User: The target is a DUF4143 domain-containing protein from Phascolarctobacterium, possibly just one domain of it: VYLLEPFMHPNLKYGVKAPKVYFTDTGLAAYLLRWSNAEILETGAMSSSFLETWTVMEIYKSFSNCGQIPPLGYYRDFNSREVELVLNVDGSIHPLAIRKSSSPVKETKKFDILRLVAEGERALKLGAGGVICFANDLLPIDARNWYIPAGLL

The starting design is a 67-residue minibinder: MSSSEKVAIARRLLVEGLRTGANPFALQAILEYGDFDDDDDREEQARDVNEYLRLRRRLRRRRRRRR

Folding the sequences together gives this model.
């Protein structure tokens, strides 16, 4: 079980404060042990919930394997609009959505609330982010955001 | 940090990812060194990452075919 803490900032007043629970049990481990990351991505057989758990844990391991405390959070408002990952790397905030699609649309609109962190006192930088998805290539969405192939992980 | 420095660091991260097989370097290149205001710099970064992806897919396919 992994507990993903909410990303908190004074300018984000309406965010959910409970941790998000990911079940990283023997079922997920057995699934990953049977298939390589490339085979999982190539078949497209993964549920959206499973892709989300896998993506979060791959990013967690990428920091942990470098000896870093993974700077991971998430953001969700009271209307259930959710940014699945918000990374805080030395005061630079990197929002990531996770979607089981090769060309998801409208996914970065939900990042707009995070612009509030760049204002006023205790400002943070809103850095690069994007949508982790089944695109084959890294493709730009806008000035800060990318369609990011899940196969990159 | 200049755009040319960001591109150079990102390339070094991608090369290290290919050399070692370690998985974190490409994501770091995109997130920490991939915020460009200039469309040309963004396109250059995308080309570098996409070449990395092509090479890694070829290496993984070779490993899968071994028996």
């Amino acid at each position: 079980v992994y507990l993903l803490e909410p990303f908190m900032h004074p300018n984000l007043k309406y965010g959910v404060k409970a941790p998000k629970v990911y079940f990283t049990d023997t079922g997920l481990a057995a699934y990953l042990l049977r298939w390589s990351n490339a085979e999982i991505l190539e078949t497209g057989a993964m549920s959206s919930s499973f892709l989300e758990t896998w993506t979060v844990m791959e990013i967690y391991k990428s920091f942990s394997n470098c000896g870093q405390i993974p700077p991971l959070g998430y953001y969700r408002d009271f209307n259930s609009r959710e940014v699945e990952l918000v990374l805080n790397v030395d005061g630079s905030i990197h929002p990531l959505a996770i979607r089981k699609s090769s060309s998801p649309v409208k996914e970065t609109k939900k990042f707009d609330i995070l612009r509030l962190v760049a204002e006023g006192e205790r400002a943070l930088k809103l850095g690069a982010g994007g949508v982790i998805c089944f695109a084959n290539d890294l493709l730009p969405i806008d000035a800060r955001n990318w369609y990011i192939p899940a196969g990159l992980l | 940090m200049s755009s040319s420095e960001k591109v150079a660091i990102a390339r070094r991260l991608l090369v290290e990812g290919l050399r070692t097989g370690a998985n974190p370097f490409a994501l770091q290149a995109i997130l920490e060194y991939g915020d460009f205001d200039d469309d040309d710099d963004r396109e250059e970064q995308a080309r570098d990452v996409n070449e990395y992806l092509r090479l890694r897919r070829r290496l993984r396919r070779r490993r899968r075919r071994r028996r």

How does it sit on the target?

Advisor: Binder helix 2 lays P24, A26, L27, I30 and L31 across a largely hydrophobic surface that includes target I59, L96, I148 and L152. In the following loop, binder D35 forms a salt bridge with target K125. Helix 3 covers target W146, L138 and L152, while its N50, R56 and R57 hydrogen-bond to the target backbone. These structures and every effect discussed come from comparing computed predictions, not from measurements.

User: With that as the baseline, what does N23S/R56Q do?

Advisor: It is predicted to diminish binding sharply. Binder R56 rests on target L152 and hydrogen-bonds to the backbone of G151 and L152, whereas the shorter glutamine finds no lasting partner. Position 23, in helix 2, only grazes the target either way. The lost arginine bonds are the likelier cause, though neither substitution is isolated.

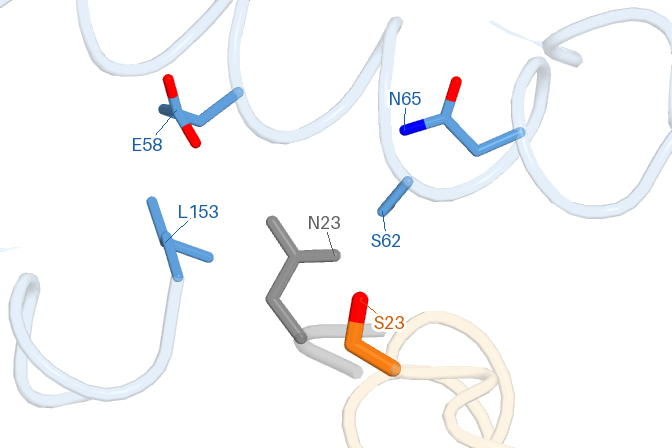
N23S, with the old side chain gray, the new one orange, and target E58, S62, N65 and L153 blue. Throughout, dashed lines are the polar contacts of just the one model drawn; the discussion ignores those that don't recur across predictions.

User: What about R42E/R56T?

Advisor: Computed binding goes far down. In the baseline, these helix 3 arginines lie against target W146 and L152, respectively. The candidate cannot be placed reliably, so its contacts are unknown. Reversing one charge and removing R56's reach to the target backbone could both contribute.

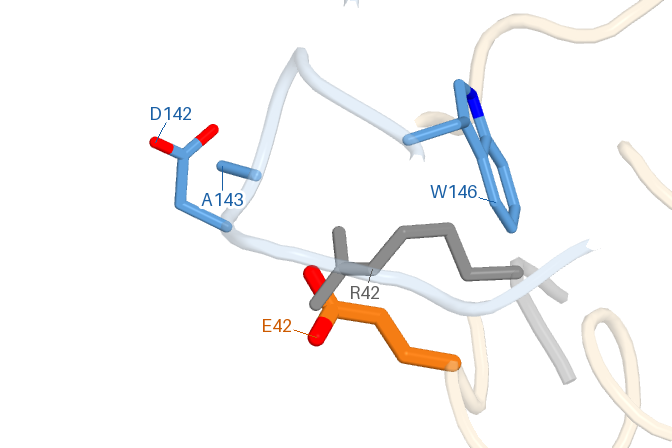
R42E, laid onto the earlier design's pose, near target D142, A143 and W146.

User: And L31M/R42N?

Advisor: This is a much poorer predicted binder. Binder L31 normally sits against target H94 and L96, and R42 against target W146. Methionine is more flexible than leucine, and asparagine much shorter than arginine, but without a dependable pose, weaker packing is only a guess.

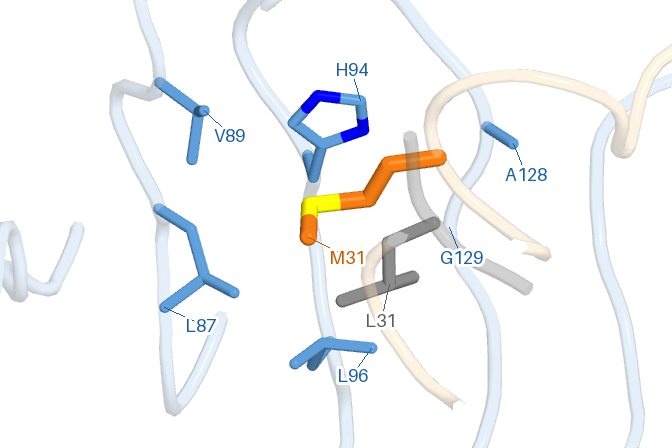
L31M among target L87, V89, H94 and L96.

User: How does N23M/Y52V fare?

Advisor: Predicted binding is greatly reduced. The binder shifts, with M23 reaching target F63 and L87, while V52 in helix 3 gives up the tyrosine's contact with target L152. Binder I30 also leaves target L152, and L31 loses its hydrogen bond to target H94. The new packing apparently fails to repay these losses.

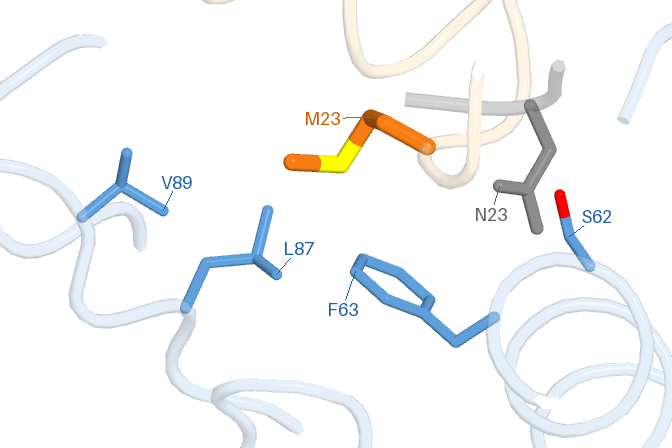
N23M, with the old binder laid onto the new pose, near target S62, F63, L87 and V89.

User: What happens with D35P?

Advisor: It is expected to reduce affinity substantially. Proline touches target G127, A128 and R144 but cannot keep the aspartate's salt bridge to target K125, and binder I30 loses target L152. The missing charge or a stiffer loop may be responsible.

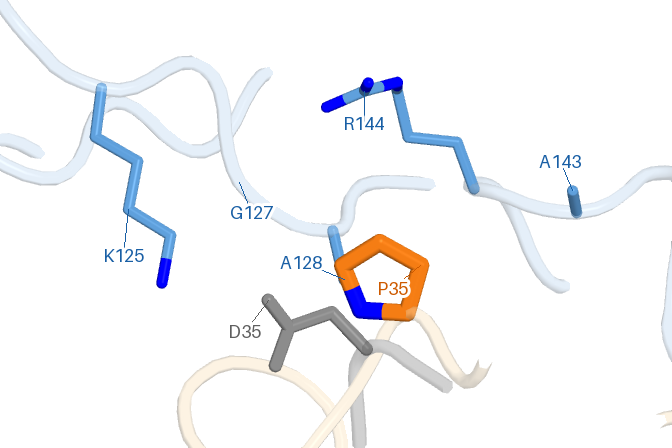
D35P beside target K125, G127, A128 and R144.

User: What about N50W/R64N?

Advisor: Computed binding drops steeply, and no trustworthy pose emerges. Binder N50 ordinarily fits against target D137 and L138 and hydrogen-bonds to the L138 backbone, a role bulky tryptophan probably cannot fill. Binder R64, farther along helix 3, only brushes target S36, making it the less likely cause.

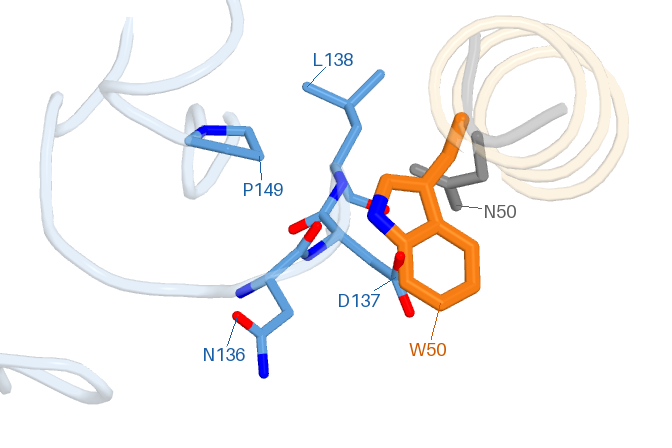
N50W, laid onto the earlier design's pose, near target N136, D137, L138 and P149.

User: And L53R?

Advisor: This substitution is predicted to diminish binding greatly. Binder L53, in helix 3, lies against target L152. The arginine candidate has no reliable placement, but a long, charged side chain plausibly suits that hydrophobic spot poorly.

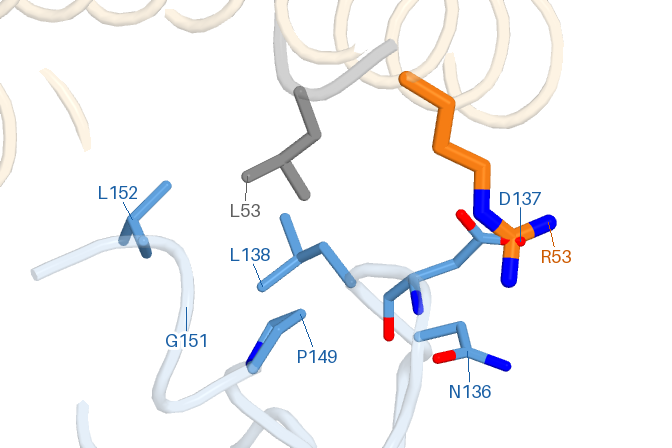
L53R, laid onto the earlier design's pose, near target L138, P149 and L152.

User: What does E32D/R57M do?

Advisor: It gives a far poorer predicted binder. In the baseline, binder E32 touches target V89, and R57 hydrogen-bonds to the backbone of target N136. Aspartate has less reach, and methionine's side chain cannot donate that bond. With the new pose uncertain, the two effects cannot be separated.

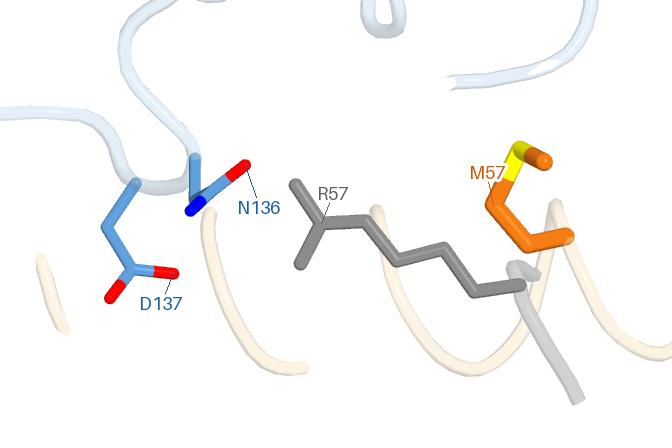
R57M beside target N136 and D137.

User: How about P24A/F25Y?

Advisor: Predicted binding is improved, and this becomes the baseline. Binder P24 touches target S62 and C66, whereas A24 meets S62 and F63 and hydrogen-bonds to S62 through its backbone. Unlike proline, alanine has a backbone NH available, which may help. Binder Y25 also reaches target C66, where phenylalanine has no consistent contact, so either substitution could supply the gain.

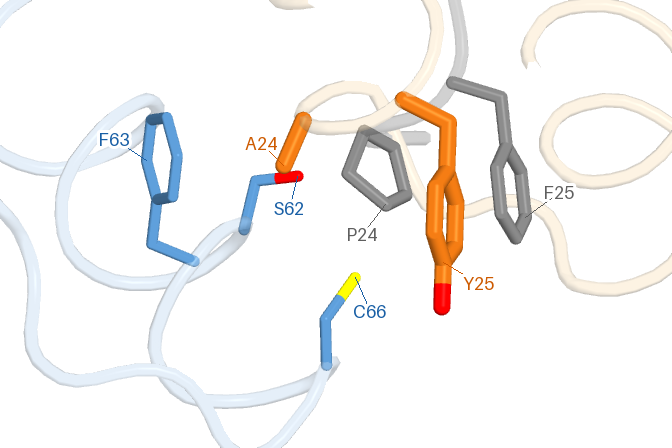
P24A/F25Y with target S62, F63 and C66.

User: What does Q45F do on that baseline?

Advisor: It is expected to enhance affinity and is carried forward. In helix 3, glutamine touches only target W146, while phenylalanine spans both W146 and L138. Covering this hydrophobic patch with an aromatic ring seems to outweigh losses elsewhere, including binder Y25's contact with target C66.

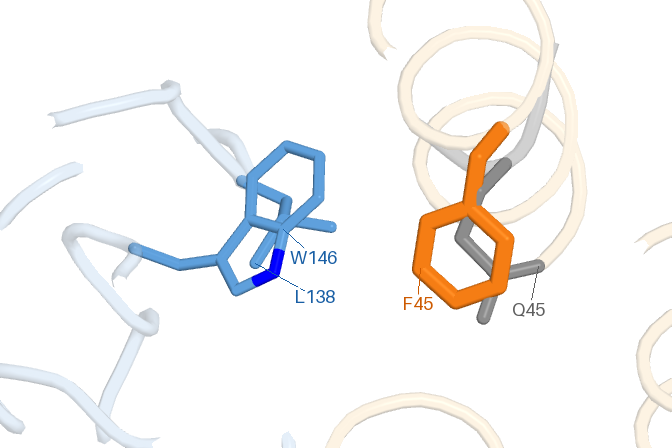
Q45F beside target L138 and W146.

User: And A46Y/R56E?

Advisor: Computed binding goes down sharply. Binder Y46 extends alanine's contact with target W146 to L138 and P140, but E56 loses the arginine's hold on target G151 and L152. Glutamate cannot donate hydrogen bonds to backbone carbonyls. This fits the other R56 candidates, although each carries a second substitution.

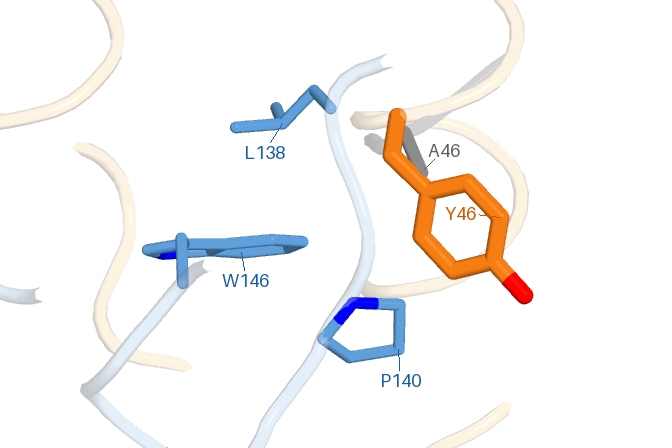
A46Y with target L138, P140 and W146.

User: What about I30P/L31F?

Advisor: Predicted binding is strongly reduced. Binder I30 nestles against target L138, W146 and I148, while proline merely skims A128 and L152 and may distort helix 2. Binder F31 reaches target I59, L87 and L96, but any benefit is probably overwhelmed by losing the isoleucine.

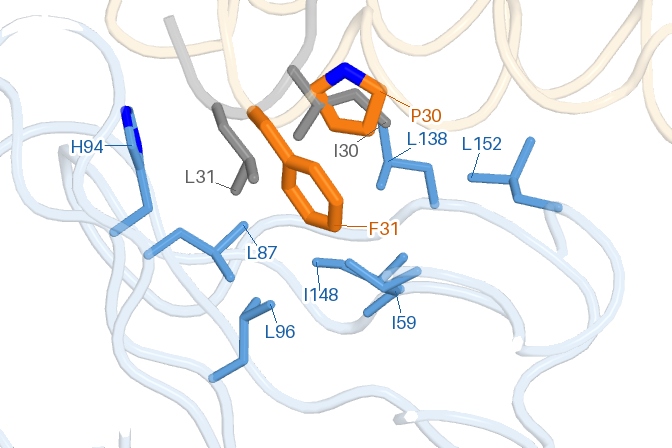
I30P/L31F among target I59, L87, H94, L96, L138, I148 and L152.

User: How does A26Q fare?

Advisor: It is a poorer predicted binder. Both side chains touch target L152. With glutamine, binder N23 and A24 gain backbone hydrogen bonds to target S62, but I30 loses target I148. The larger, polar residue may nudge helix 2 out of its best fit.

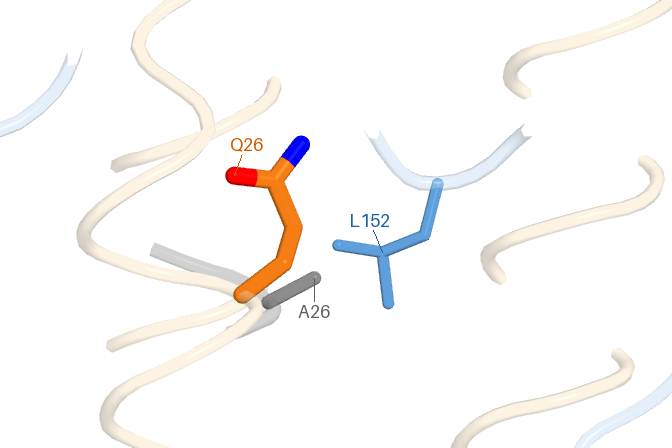
A26Q beside target L152.

User: What happens with D35I/L53Q?

Advisor: Predicted binding is essentially unchanged, so the baseline stays. Binder I35 keeps aspartate's contact with target R144 and adds G127 and A128. Binder Q53 keeps target L152 and adds P149. Position 53 may tolerate a neutral polar residue better than arginine, or the substitutions may offset each other.

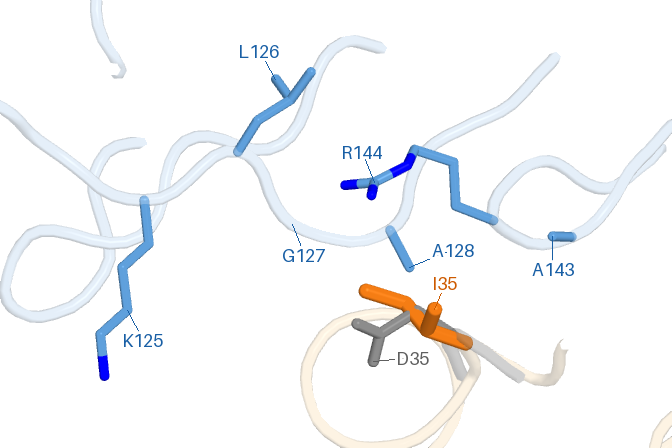
D35I near target G127, A128 and R144.

User: And E32Q?

Advisor: Computed binding stays about level, and the substitution is not kept. Either side chain only grazes target V89 and H94, suggesting that this helix 2 charge matters little.

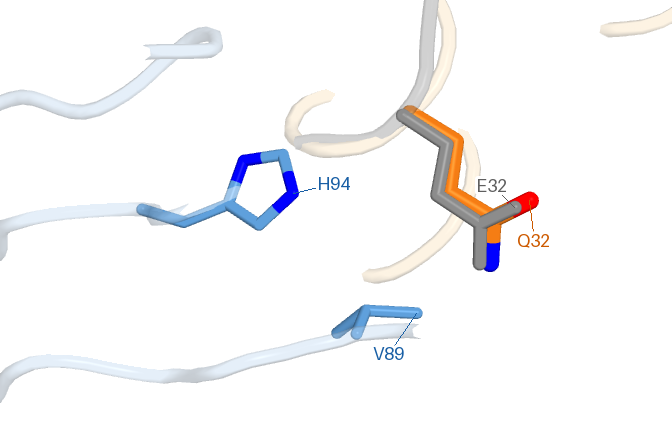
E32Q beside target V89 and H94.

User: What does N23R/L27F do?

Advisor: It is predicted to boost binding and becomes the baseline. Binder L27 touches only target I59, whereas F27 also reaches L87, L152 and L153, plausibly filling a hydrophobic hollow. Binder R23 stays against target L153 and moves the position's hydrogen bond from that residue's backbone to G151's. Binder D35 also gains a salt bridge with target R144. Neither substitution can take the credit alone.

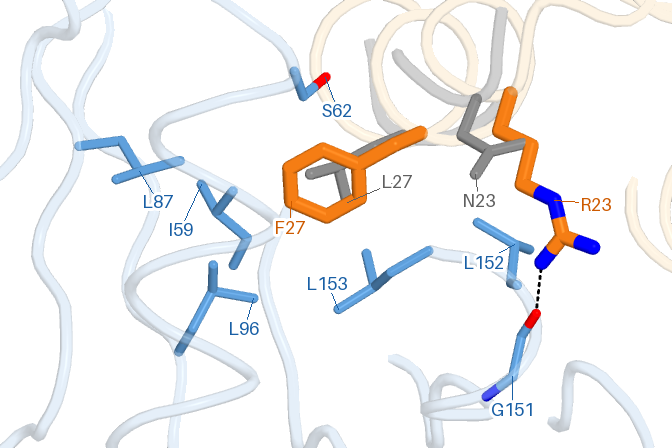
N23R/L27F with target I59, L87, G151, L152 and L153.

User: How about R23S/D35P?

Advisor: It is expected to reduce affinity. Binder S23 hydrogen-bonds to the backbone of target L153 instead of G151 and lacks arginine's packing. Binder P35 touches target A128 and R144 but forfeits the salt bridge. Both may contribute, and the result agrees with D35P alone.

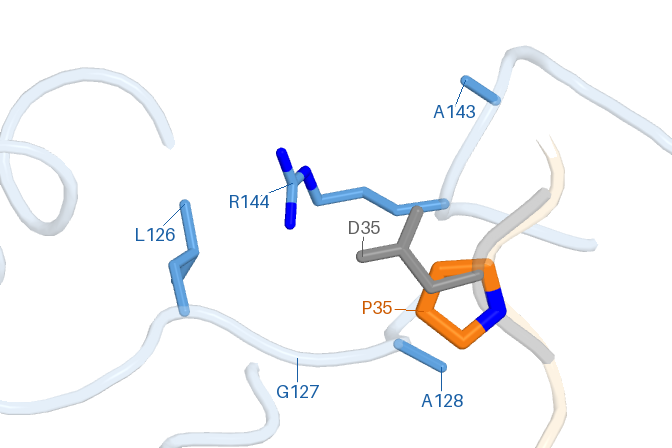
D35P near target A128, A143 and R144.

User: Which design is best overall, and what does this target want?

Advisor: The best carries N23R/P24A/F25Y/L27F/Q45F and is a far better predicted binder than the start, with a confidently modelled interface: MSSSEKVAIARRLLVEGLRTGARAYAFQAILEYGDFDDDDDREEFARDVNEYLRLRRRLRRRRRRRR

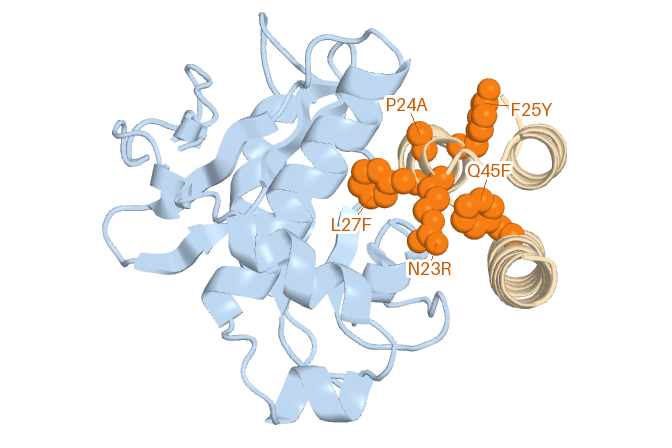
The whole final complex, with the target pale blue, the binder pale orange and side chains that differ from the start as orange spheres.

The predictions favor hydrophobic coverage of two neighboring patches. On helix 2, binder F27, I30 and L31 together cover target I59, L87, I148 and L152, with small alanines at 24 and 26. On helix 3, aromatic F45 covers target L138 and W146, the only gain traced to a single substitution. Binder R42, A46, V49 and L53 extend the packing.

Around this core, they favor hydrogen-bond donors that reach the target backbone: arginine at binder 23, 56 and 57, and compact asparagine at 50. Binder D35 pairs with target R144, although isoleucine is tolerated there alongside L53Q on an earlier baseline.

The clearest things to avoid are proline at 35, arginine at 53 and glutamine at 26. Paired substitutions also argue against proline at 30, tryptophan at 50, and replacing R42 or R56. Extra packing does not appear to improve predicted binding when it comes at the cost of these anchors.